Biochemist: The target is the response regulator receiver protein from Bacteroidota, and the binder is a 73-residue minibinder.
Target sequence: MNTGKDNKSNVCVAVIDDNAQLRDMSVKQLEKSGYTVLFQTGNGQEALQKLKEHGGWPDVCIIEEDFATAKVLLKKHPDLKVLISSTEDDTERVRDVLKAGVSGYVLKFSDPEELVTAIRALSENKKYFSVGISGIVTEYFKNQS
Starting binder, our first reference: MSKEYQKALERFKELMKKLGIPKKKRKKAYKVLKKELNGPFGEDVFKVMSKYLKNPDKEKVEFYIDYLIILNQ

Backbone model:
Amino acid sequence: MNTGKDNKSNVCVAVIDDNAQLRDMSVKQLEKSGYTVLFQTGNGQEALQKLKEHGGWPDVCIIEEDFATAKVLLKKHPDLKVLISSTEDDTERVRDVLKAGVSGYVLKFSDPEELVTAIRALSENKKYFSVGISGIVTEYFKNQS
Amino acid sequence: MSKEYQKALERFKELMKKLGIPKKKRKKAYKVLKKELNGPFGEDVFKVMSKYLKNPDKEKVEFYIDYLIILNQ
């Protein structure tokens, strides 16, 4: 029996992405990496319903671009780790998601393996941001001091 | 596109061939990689290509090019 050595093999995630092909690829990648995918949906409304049905929250919720869903989820469950996956690196967009309280943001044109790393970091109460937006993130938190 | 990016693209094309990726998929991947190298995320794409040029891995390269092809649909 492996006791006390590591407890990261049971990280549970949810995936919300309206692109079924990319969502399927992401789910397969996550499962291969040892994460449990509690559910996957095409939109935020379905995700909210799934959360009610499951009777529990995932450790990390991955949301493709849907900022509005991220805000709703964080309002309902402020301790939820939300990871945004997006093609967008616009300063105002990134600031808006940071203000909503997301725990991470990965750029889709970065290495797709970044998703696996980001989820691990978030599950350990760390934040994760793609290098391509690190300047925006640094400036944002500097102004919060 | 910079000389550096074009050189990496040609080396990555040869890498895909060495890894045994089918010609049809290699042609699609080359087109998408060239497009993205000329786009706003060119540096991100260049870094990923450079990573696999340094540490080749067929399964991961295939995942990456499939991912980019779908993202560009």
């Amino acid at each position: 029996m492996n006791t006390g050595k590591d407890n990261k093999s049971n990280v549970c995630v949810a995936v919300i992405d309206d692109n079924a092909q990319l969502r399927d690829m992401s789910v397969k990648q996550l499962e291969k990496s040892g994460y449990t995918v509690l559910f996957q949906t095409g939109n935020g409304q379905e995700a909210l319903q799934k959360l009610k049905e499951h009777g529990g929250w995932p450790d990390v919720c991955i949301i493709e671009e849907d900022f509005a869903t991220a805000k709703v989820l964080l309002k309902k469950h402020p301790d939820l780790k939300v990871l945004i996956s997006s093609t967008e690196d616009d300063t105002e967009r990134v600031r808006d998601v940071l203000k909503a309280g997301v725990s991470g943001y990965v750029l889709k044109f970065s290495d797709p393996e970044e998703l696996v790393t980001a989820i691990r970091a978030l599950s350990e109460n760390k934040k994760y941001f793609s290098v391509g937006i690190s300047g925006i993130v640094t400036e944002y938190f500097k102004n919060q001091s | 596109m910079s000389k550096e990016y074009q050189k990496a693209l040609e080396r990555f094309k040869e890498l895909m061939k060495k890894l045994g990726i089918p010609k049809k998929k290699r042609k699609k991947a080359y087109k998408v990689l060239k497009k993205e190298l000329n786009g706003p995320f060119g540096e991100d794409v260049f870094k990923v290509m450079s990573k696999y040029l340094k540490n080749p891995d067929k399964e991961k390269v295939e995942f990456y090019i499939d991912y980019l092809i779908i993202l560009n649909q």
Every structure and every outcome we discuss is computed; none has been measured. The first variant is Y52I/E59I. In the binder, Tyr52 on helix 3 lightly touches the target's Asp111 and Glu113, while Glu59 on helix 4 forms a salt bridge with the target's Lys32. Will Y52I/E59I let the binder engage the target more strongly?

Structural biologist: No, less strongly, by the prediction. Ile52 has no steady contact, Ile59 only grazes Lys32, and the binder's Lys60 loses its packing on Glu113. A likely reason is that isoleucine cannot pair with a charged lysine, though the two edits aren't separated here. The reference stays.

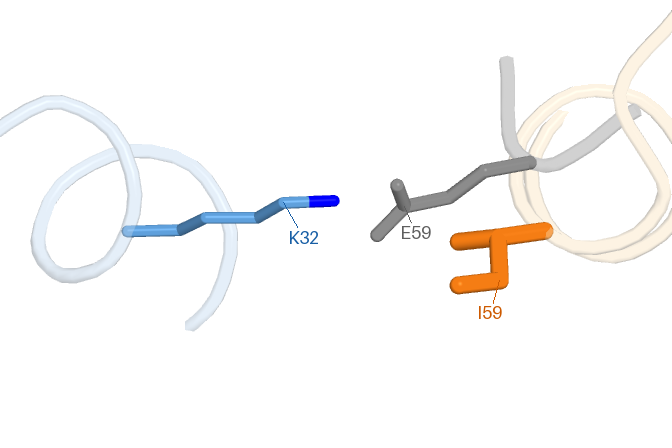
Close-up of E59I: old side chain gray, new one orange, the target's Lys32 blue. In every panel, a dashed line is a polar contact in that particular model; only those that persist from model to model count as bonds in the text.

Biochemist: Next, F41W/E59Q. Phe41, in a loop of the binder, packs on the target's Thr87, Asp89 and Phe109. Glu59 still has its salt bridge to Lys32. Does the pair undermine what the reference already does well?

Structural biologist: No, it is predicted to keep pace, so the reference is unchanged. Trp41 still packs on Asp89 and Phe109 but leaves Thr87, and Gln59 replaces the salt bridge with a hydrogen bond to Lys32. Perhaps an aromatic ring at 41 and a polar partner for Lys32 are enough.

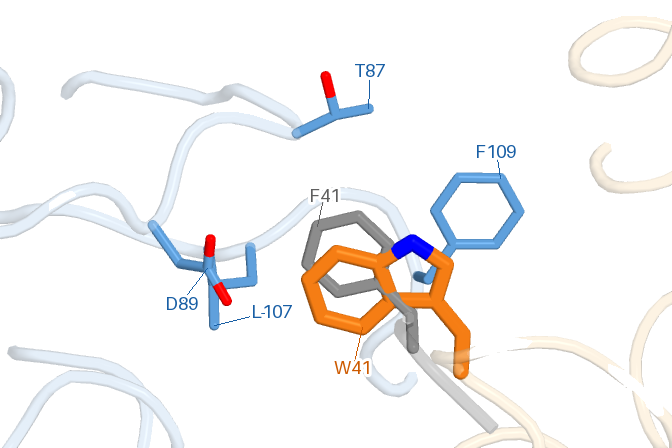
Close-up of F41W, with the target's Thr87, Asp89, Leu107 and Phe109.

Biochemist: I70L is a single edit on helix 4. Ile70 packs on Gln21, Leu22 and Met25, all on a target helix. Would you expect it to loosen the binder's hold?

Structural biologist: No, the modelled hold is unchanged, and the reference stays. Leu70 packs on the same three residues. The two side chains are equally greasy and similar in size, which probably explains the tie.

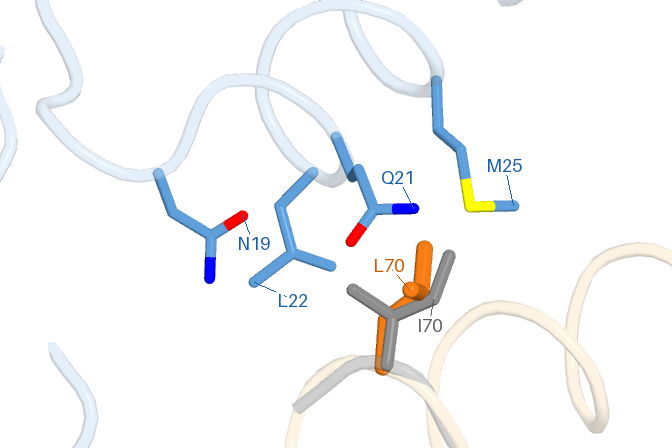
Close-up of I70L, with the target's Asn19, Gln21, Leu22 and Met25.

Biochemist: Now V45Y/L68F. Val45 on helix 3 has no steady contact with the target, and Leu68 on helix 4 packs on Phe109. Does predicted binding rise?

Structural biologist: No, it falls, and the reference stands. Tyr45 does pack on Phe109, and Phe68 reaches both Phe109 and Pro112. Elsewhere, though, the binder's Glu36 loses Phe109, Tyr67 loses its hydrogen bond to the backbone of Lys108, and Ile70 loses Met25. The bulkier rings may disturb their neighbours, but either edit could be responsible.

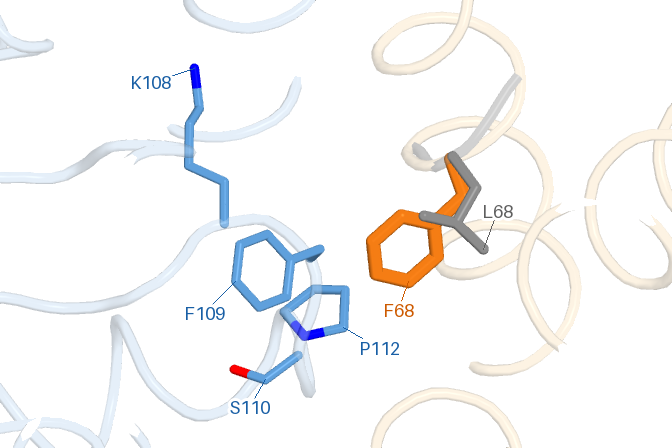
Close-up of L68F, with the target's Lys108, Phe109, Ser110 and Pro112.

Biochemist: K51V changes one residue on helix 3. Lys51 forms salt bridges with the target's Asp111 and Glu113. True or false: the binder no longer binds the target as well as the reference?

Structural biologist: True, and the predicted loss is large. The model can no longer place the binder confidently on this site, so there are no new contacts to trust. Valine carries no charge to answer two acidic residues, and as this edit was made alone, the loss belongs to it. The reference keeps Lys51.

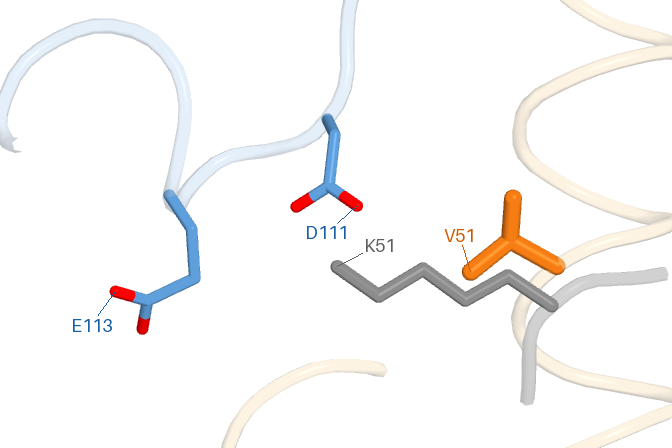
Close-up of K51V, with the target's Asp111 and Glu113.

Biochemist: The same position again, in K51E/F63Y. Phe63 on helix 4 packs on the target's Met25, Gln29 and Pro112. Will this variant engage the target more strongly?

Structural biologist: No, less strongly, according to the prediction, so the reference holds. Glu51 has no steady contact. Tyr63 keeps all of Phe63's packing and adds hydrogen bonds to Gln29 and to the backbone of Met25. That makes K51E the likelier culprit, since it sets a negative charge near two others, but the pair was not split.

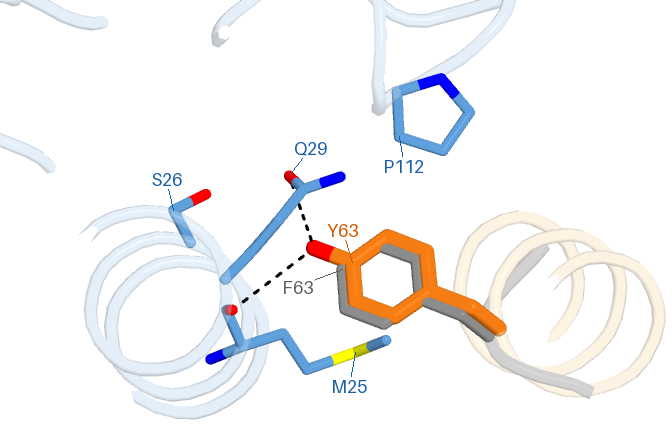
Close-up of F63Y, with the target's Met25, Ser26, Gln29 and Pro112.

Biochemist: Back to the loop with F41K, on its own this time. Phe41 packs on Thr87, Asp89 and Phe109. Does losing the ring undermine the reference?

Structural biologist: No, the variant is expected to keep pace, and the reference stays. Lys41 forms a salt bridge with Asp89 and still packs on Phe109, although Glu36 lets go of Phe109. The new charge pairing may make up for the missing aromatic surface.

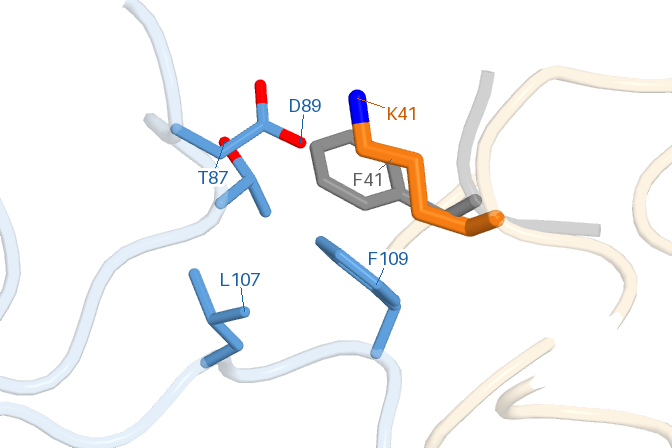
Close-up of F41K, with the target's Thr87, Asp89, Leu107 and Phe109.

Biochemist: D44L/L68M comes next. Asp44 on helix 3 makes only slight contact with the target's Phe109 and Ser110, and Leu68 packs on Phe109. Would you expect the hold to loosen?

Structural biologist: No, it is predicted to tighten, and plainly. Leu44 packs on Leu107, Phe109 and Ser110, while Met68 has only light contact with Phe109. Nearby, Val48 gains Ser110 and Tyr52 gains packing and a hydrogen bond at Asp111; Tyr67 gives up its packing on Lys108. A greasy side chain probably suits Leu107 and Phe109 better than a charged one, though L68M may contribute too. Both edits carry forward into a new reference.

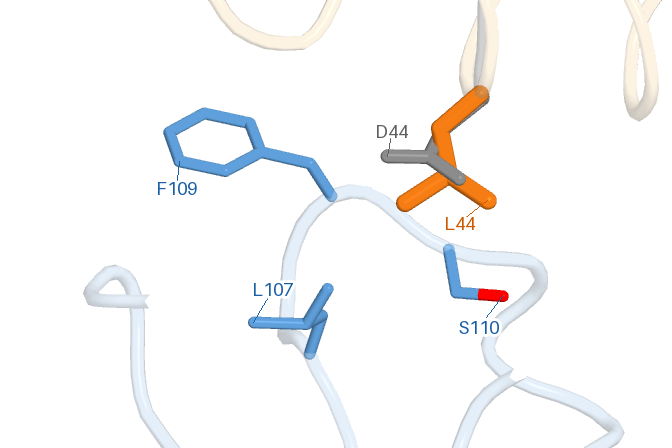
Close-up of D44L, with the target's Leu107, Phe109 and Ser110.

Biochemist: On that reference, E59K/Y67Q. Glu59 pairs with Lys32, and Tyr67 packs on Leu22, Met25 and Pro112. Does binding rise?

Structural biologist: No, the model has it falling, so the reference stays. Lys59 finds no steady contact, as might be expected of one positive charge facing another. Gln67 hydrogen-bonds to the backbone of Lys108 and packs on Pro112, but loses Leu22 and Met25. The two effects can't be told apart.

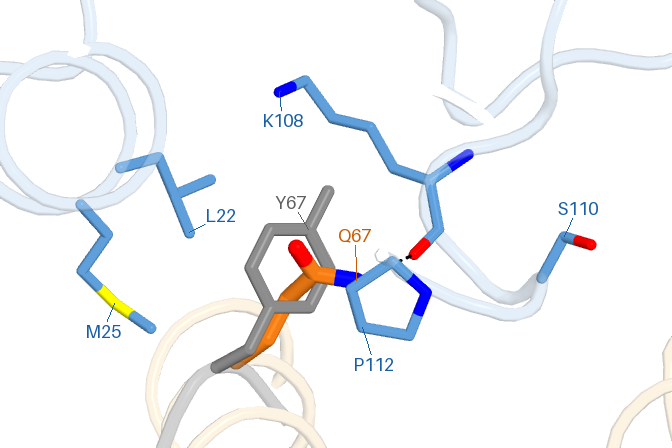
Close-up of Y67Q, with the target's Leu22, Met25, Lys108, Ser110 and Pro112.

Biochemist: K47N, then. Lys47 on helix 3 lightly touches the target's Val131. True or false: this variant binds less well than the reference?

Structural biologist: False; it is predicted to bind just as well, and the reference is kept. Asn47 has no steady contact. Leu44 also loses its packing on Phe109 and Ser110, and Tyr52 its packing on Asp111, yet the outcome doesn't move. Lys47 probably contributed little.

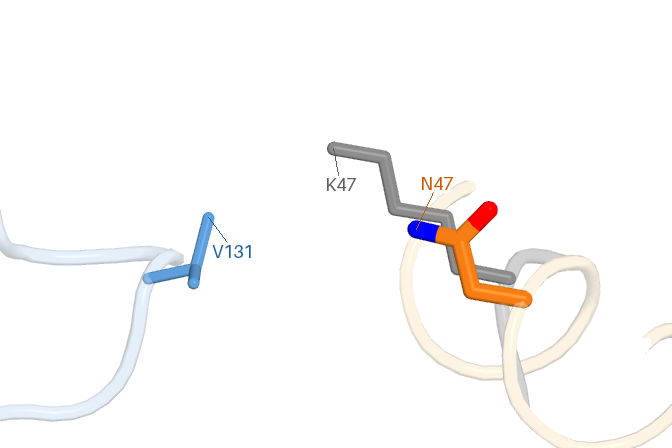
Close-up of K47N, with the target's Val131.

Biochemist: F41L/Y64L swaps two aromatic residues for leucine. Phe41 packs on Thr87, Asp89 and Phe109, and Tyr64 on helix 4 packs on Pro112. Stronger engagement?

Structural biologist: No, far weaker in the prediction, and the reference stands. Yet Leu41 still packs on Asp89 and Phe109, and Leu64 on Pro112. Met68 even gains Phe109, while Leu44 loses Phe109 and Tyr52 loses its packing on Asp111. These contacts don't explain so large a drop, or say which edit causes it.

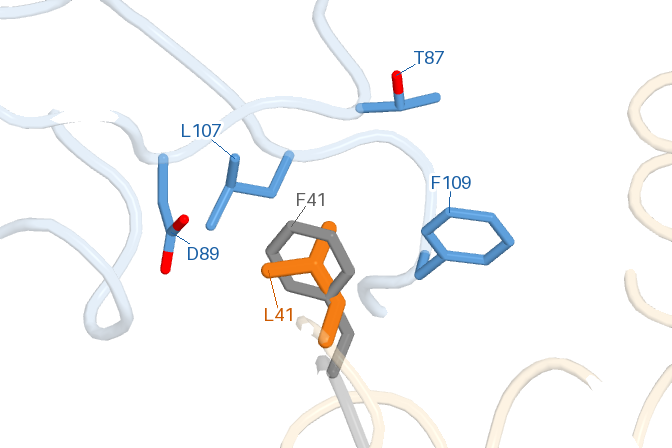
Close-up of F41L, with the target's Thr87, Asp89, Leu107 and Phe109.

Biochemist: L44N/Y52K edits helix 3 twice. Leu44 packs on Leu107, Phe109 and Ser110; Tyr52 packs on Asp111 and hydrogen-bonds to it. Does the pair undermine the reference?

Structural biologist: Yes, badly, by the prediction, so the reference remains. Lys52 forms salt bridges with Asp111 and Glu113, but Lys51 loses its own bridge to Glu113. Asn44 only brushes the surface Leu44 had packed on, and Leu71 loses Leu22. Polar asparagine is probably a poor match for Leu107 and Phe109, though the edits came together.

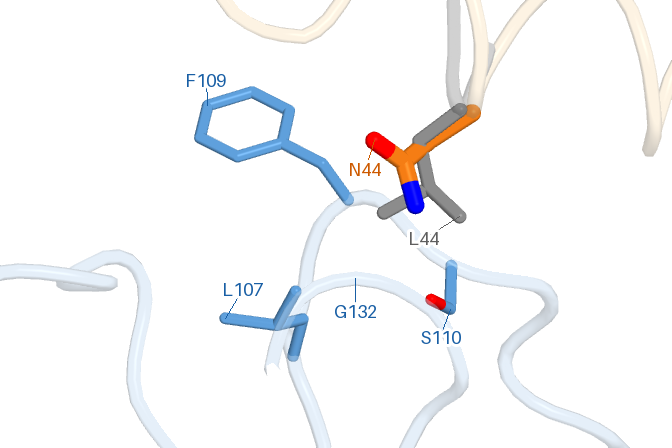
Close-up of L44N, with the target's Leu107, Phe109, Ser110 and Gly132.

Biochemist: F41Y/L71Q: Phe41 has its usual loop contacts, and Leu71 on helix 4 packs on Leu22, Lys108 and Phe109. Would you expect a looser hold?

Structural biologist: Yes, it loosens in the model, and the reference stays. Tyr41 adds a hydrogen bond to Asp89 and keeps Phe109. Gln71 hydrogen-bonds to the backbone of Lys108 but no longer packs on Phe109, and Leu44 loses Leu107 and Phe109. Putting a polar side chain at 71 may be the cost, but that isn't isolated.

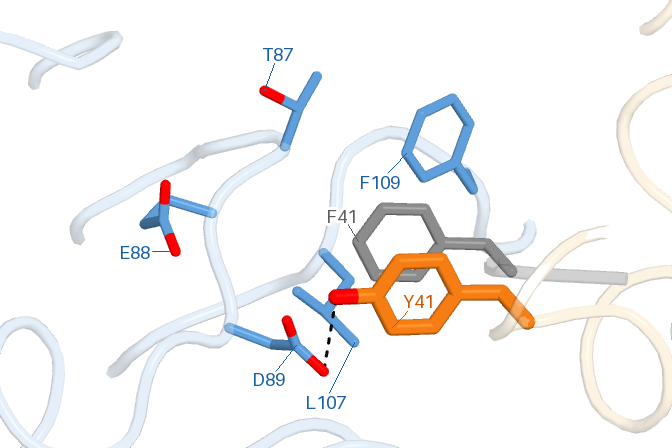
Close-up of F41Y, with the target's Thr87, Glu88, Asp89, Leu107 and Phe109.

Biochemist: K51R/K60Y. Lys51 bridges Asp111 and Glu113, and Lys60 on helix 4 packs on Glu113 and forms a salt bridge with it. Does binding rise?

Structural biologist: No, a fall is predicted, and the reference is unchanged. Arg51 keeps its bridge to Asp111 only, and Tyr60 packs on Glu113 without a charge. Between them, the edits leave Glu113 short of positive partners, which is a plausible reason.

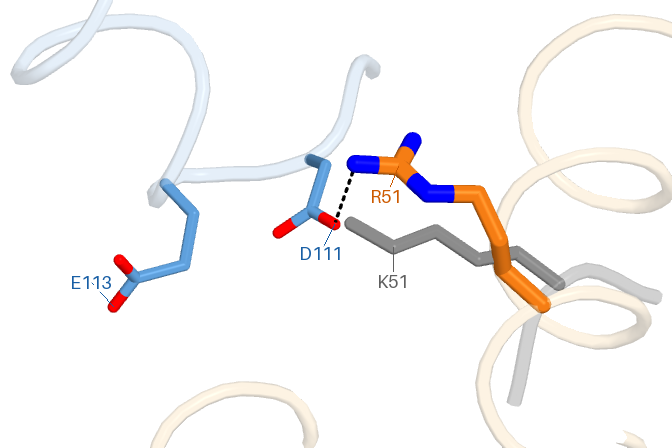
Close-up of K51R, with the target's Asp111 and Glu113.

Biochemist: Y52R, alone. Tyr52 packs on Asp111 and hydrogen-bonds to it. True or false: the binder now binds less well than the reference?

Structural biologist: False; it is predicted to bind plainly better. Arg52 forms salt bridges with both Asp111 and Glu113, although Leu44 loses its packing on Phe109 and Ser110. A second positive charge beside Lys51 likely suits this acidic pair. Y52R joins D44L/L68M in the new reference.

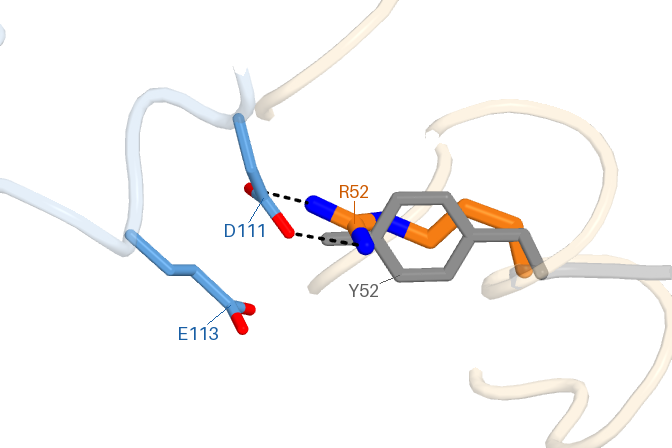
Close-up of Y52R, with the target's Asp111 and Glu113.

Biochemist: And V32A? Val32 on helix 2 has no steady contact with the target. Will trimming it strengthen engagement?

Structural biologist: No, the prediction is about as strong, so the reference stays. Ala32 touches nothing steadily either. Leu71 loses its packing on Leu22, without visible cost. An edit away from the interface would be expected to matter little.

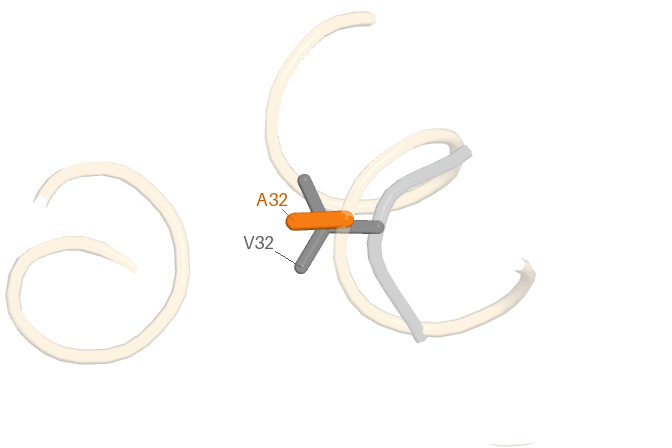
Close-up of V32A, with no target residue close enough to be drawn.

Biochemist: Which design is the overall best?

Structural biologist: The start plus D44L, L68M and Y52R, predicted to bind far better than the start.
Final binder: MSKEYQKALERFKELMKKLGIPKKKRKKAYKVLKKELNGPFGELVFKVMSKRLKNPDKEKVEFYIDYMIILNQ

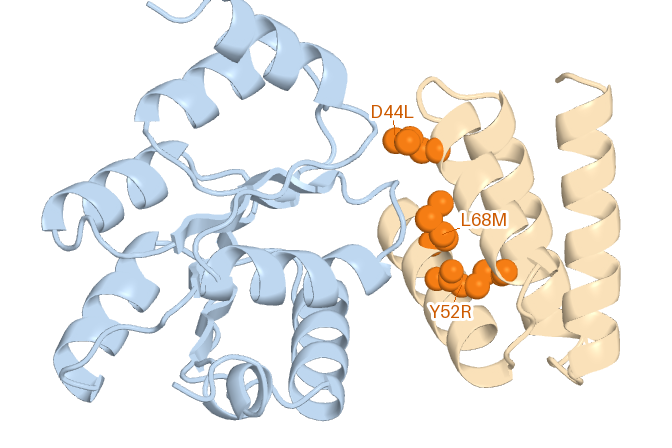
The whole final complex: target pale blue, binder pale orange, side chains that differ from the start as orange spheres.

Biochemist: So what does this target want from a binder?

Structural biologist: The predictions favor positive charge facing Asp111 and Glu113. Lys51 is the clearest case: valine alone is ruinous, and glutamate and arginine both sit in weaker variants. Arg52 helps on its own, and Lys60 probably should stay charged. Opposite Lys32, position 59 wants an acidic or at least polar side chain; avoid a greasy or positive one, with the caveat that both were tried only in pairs.

Along helix 4, keep Phe63, Tyr64, Tyr67, Ile70 and Leu71 against the target's greasy patch around Leu22, Met25, Phe109 and Pro112. Leucine serves equally well at 70, while polar swaps at 67 and 71 appear only in weaker pairs. Position 41 accepts lysine, and tryptophan in a pair, so contact with Asp89 and Phe109 seems to matter more than one particular residue. At 44, leucine looks better than aspartate or asparagine, but no variant isolates it, and its contacts shift even when the outcome holds or improves.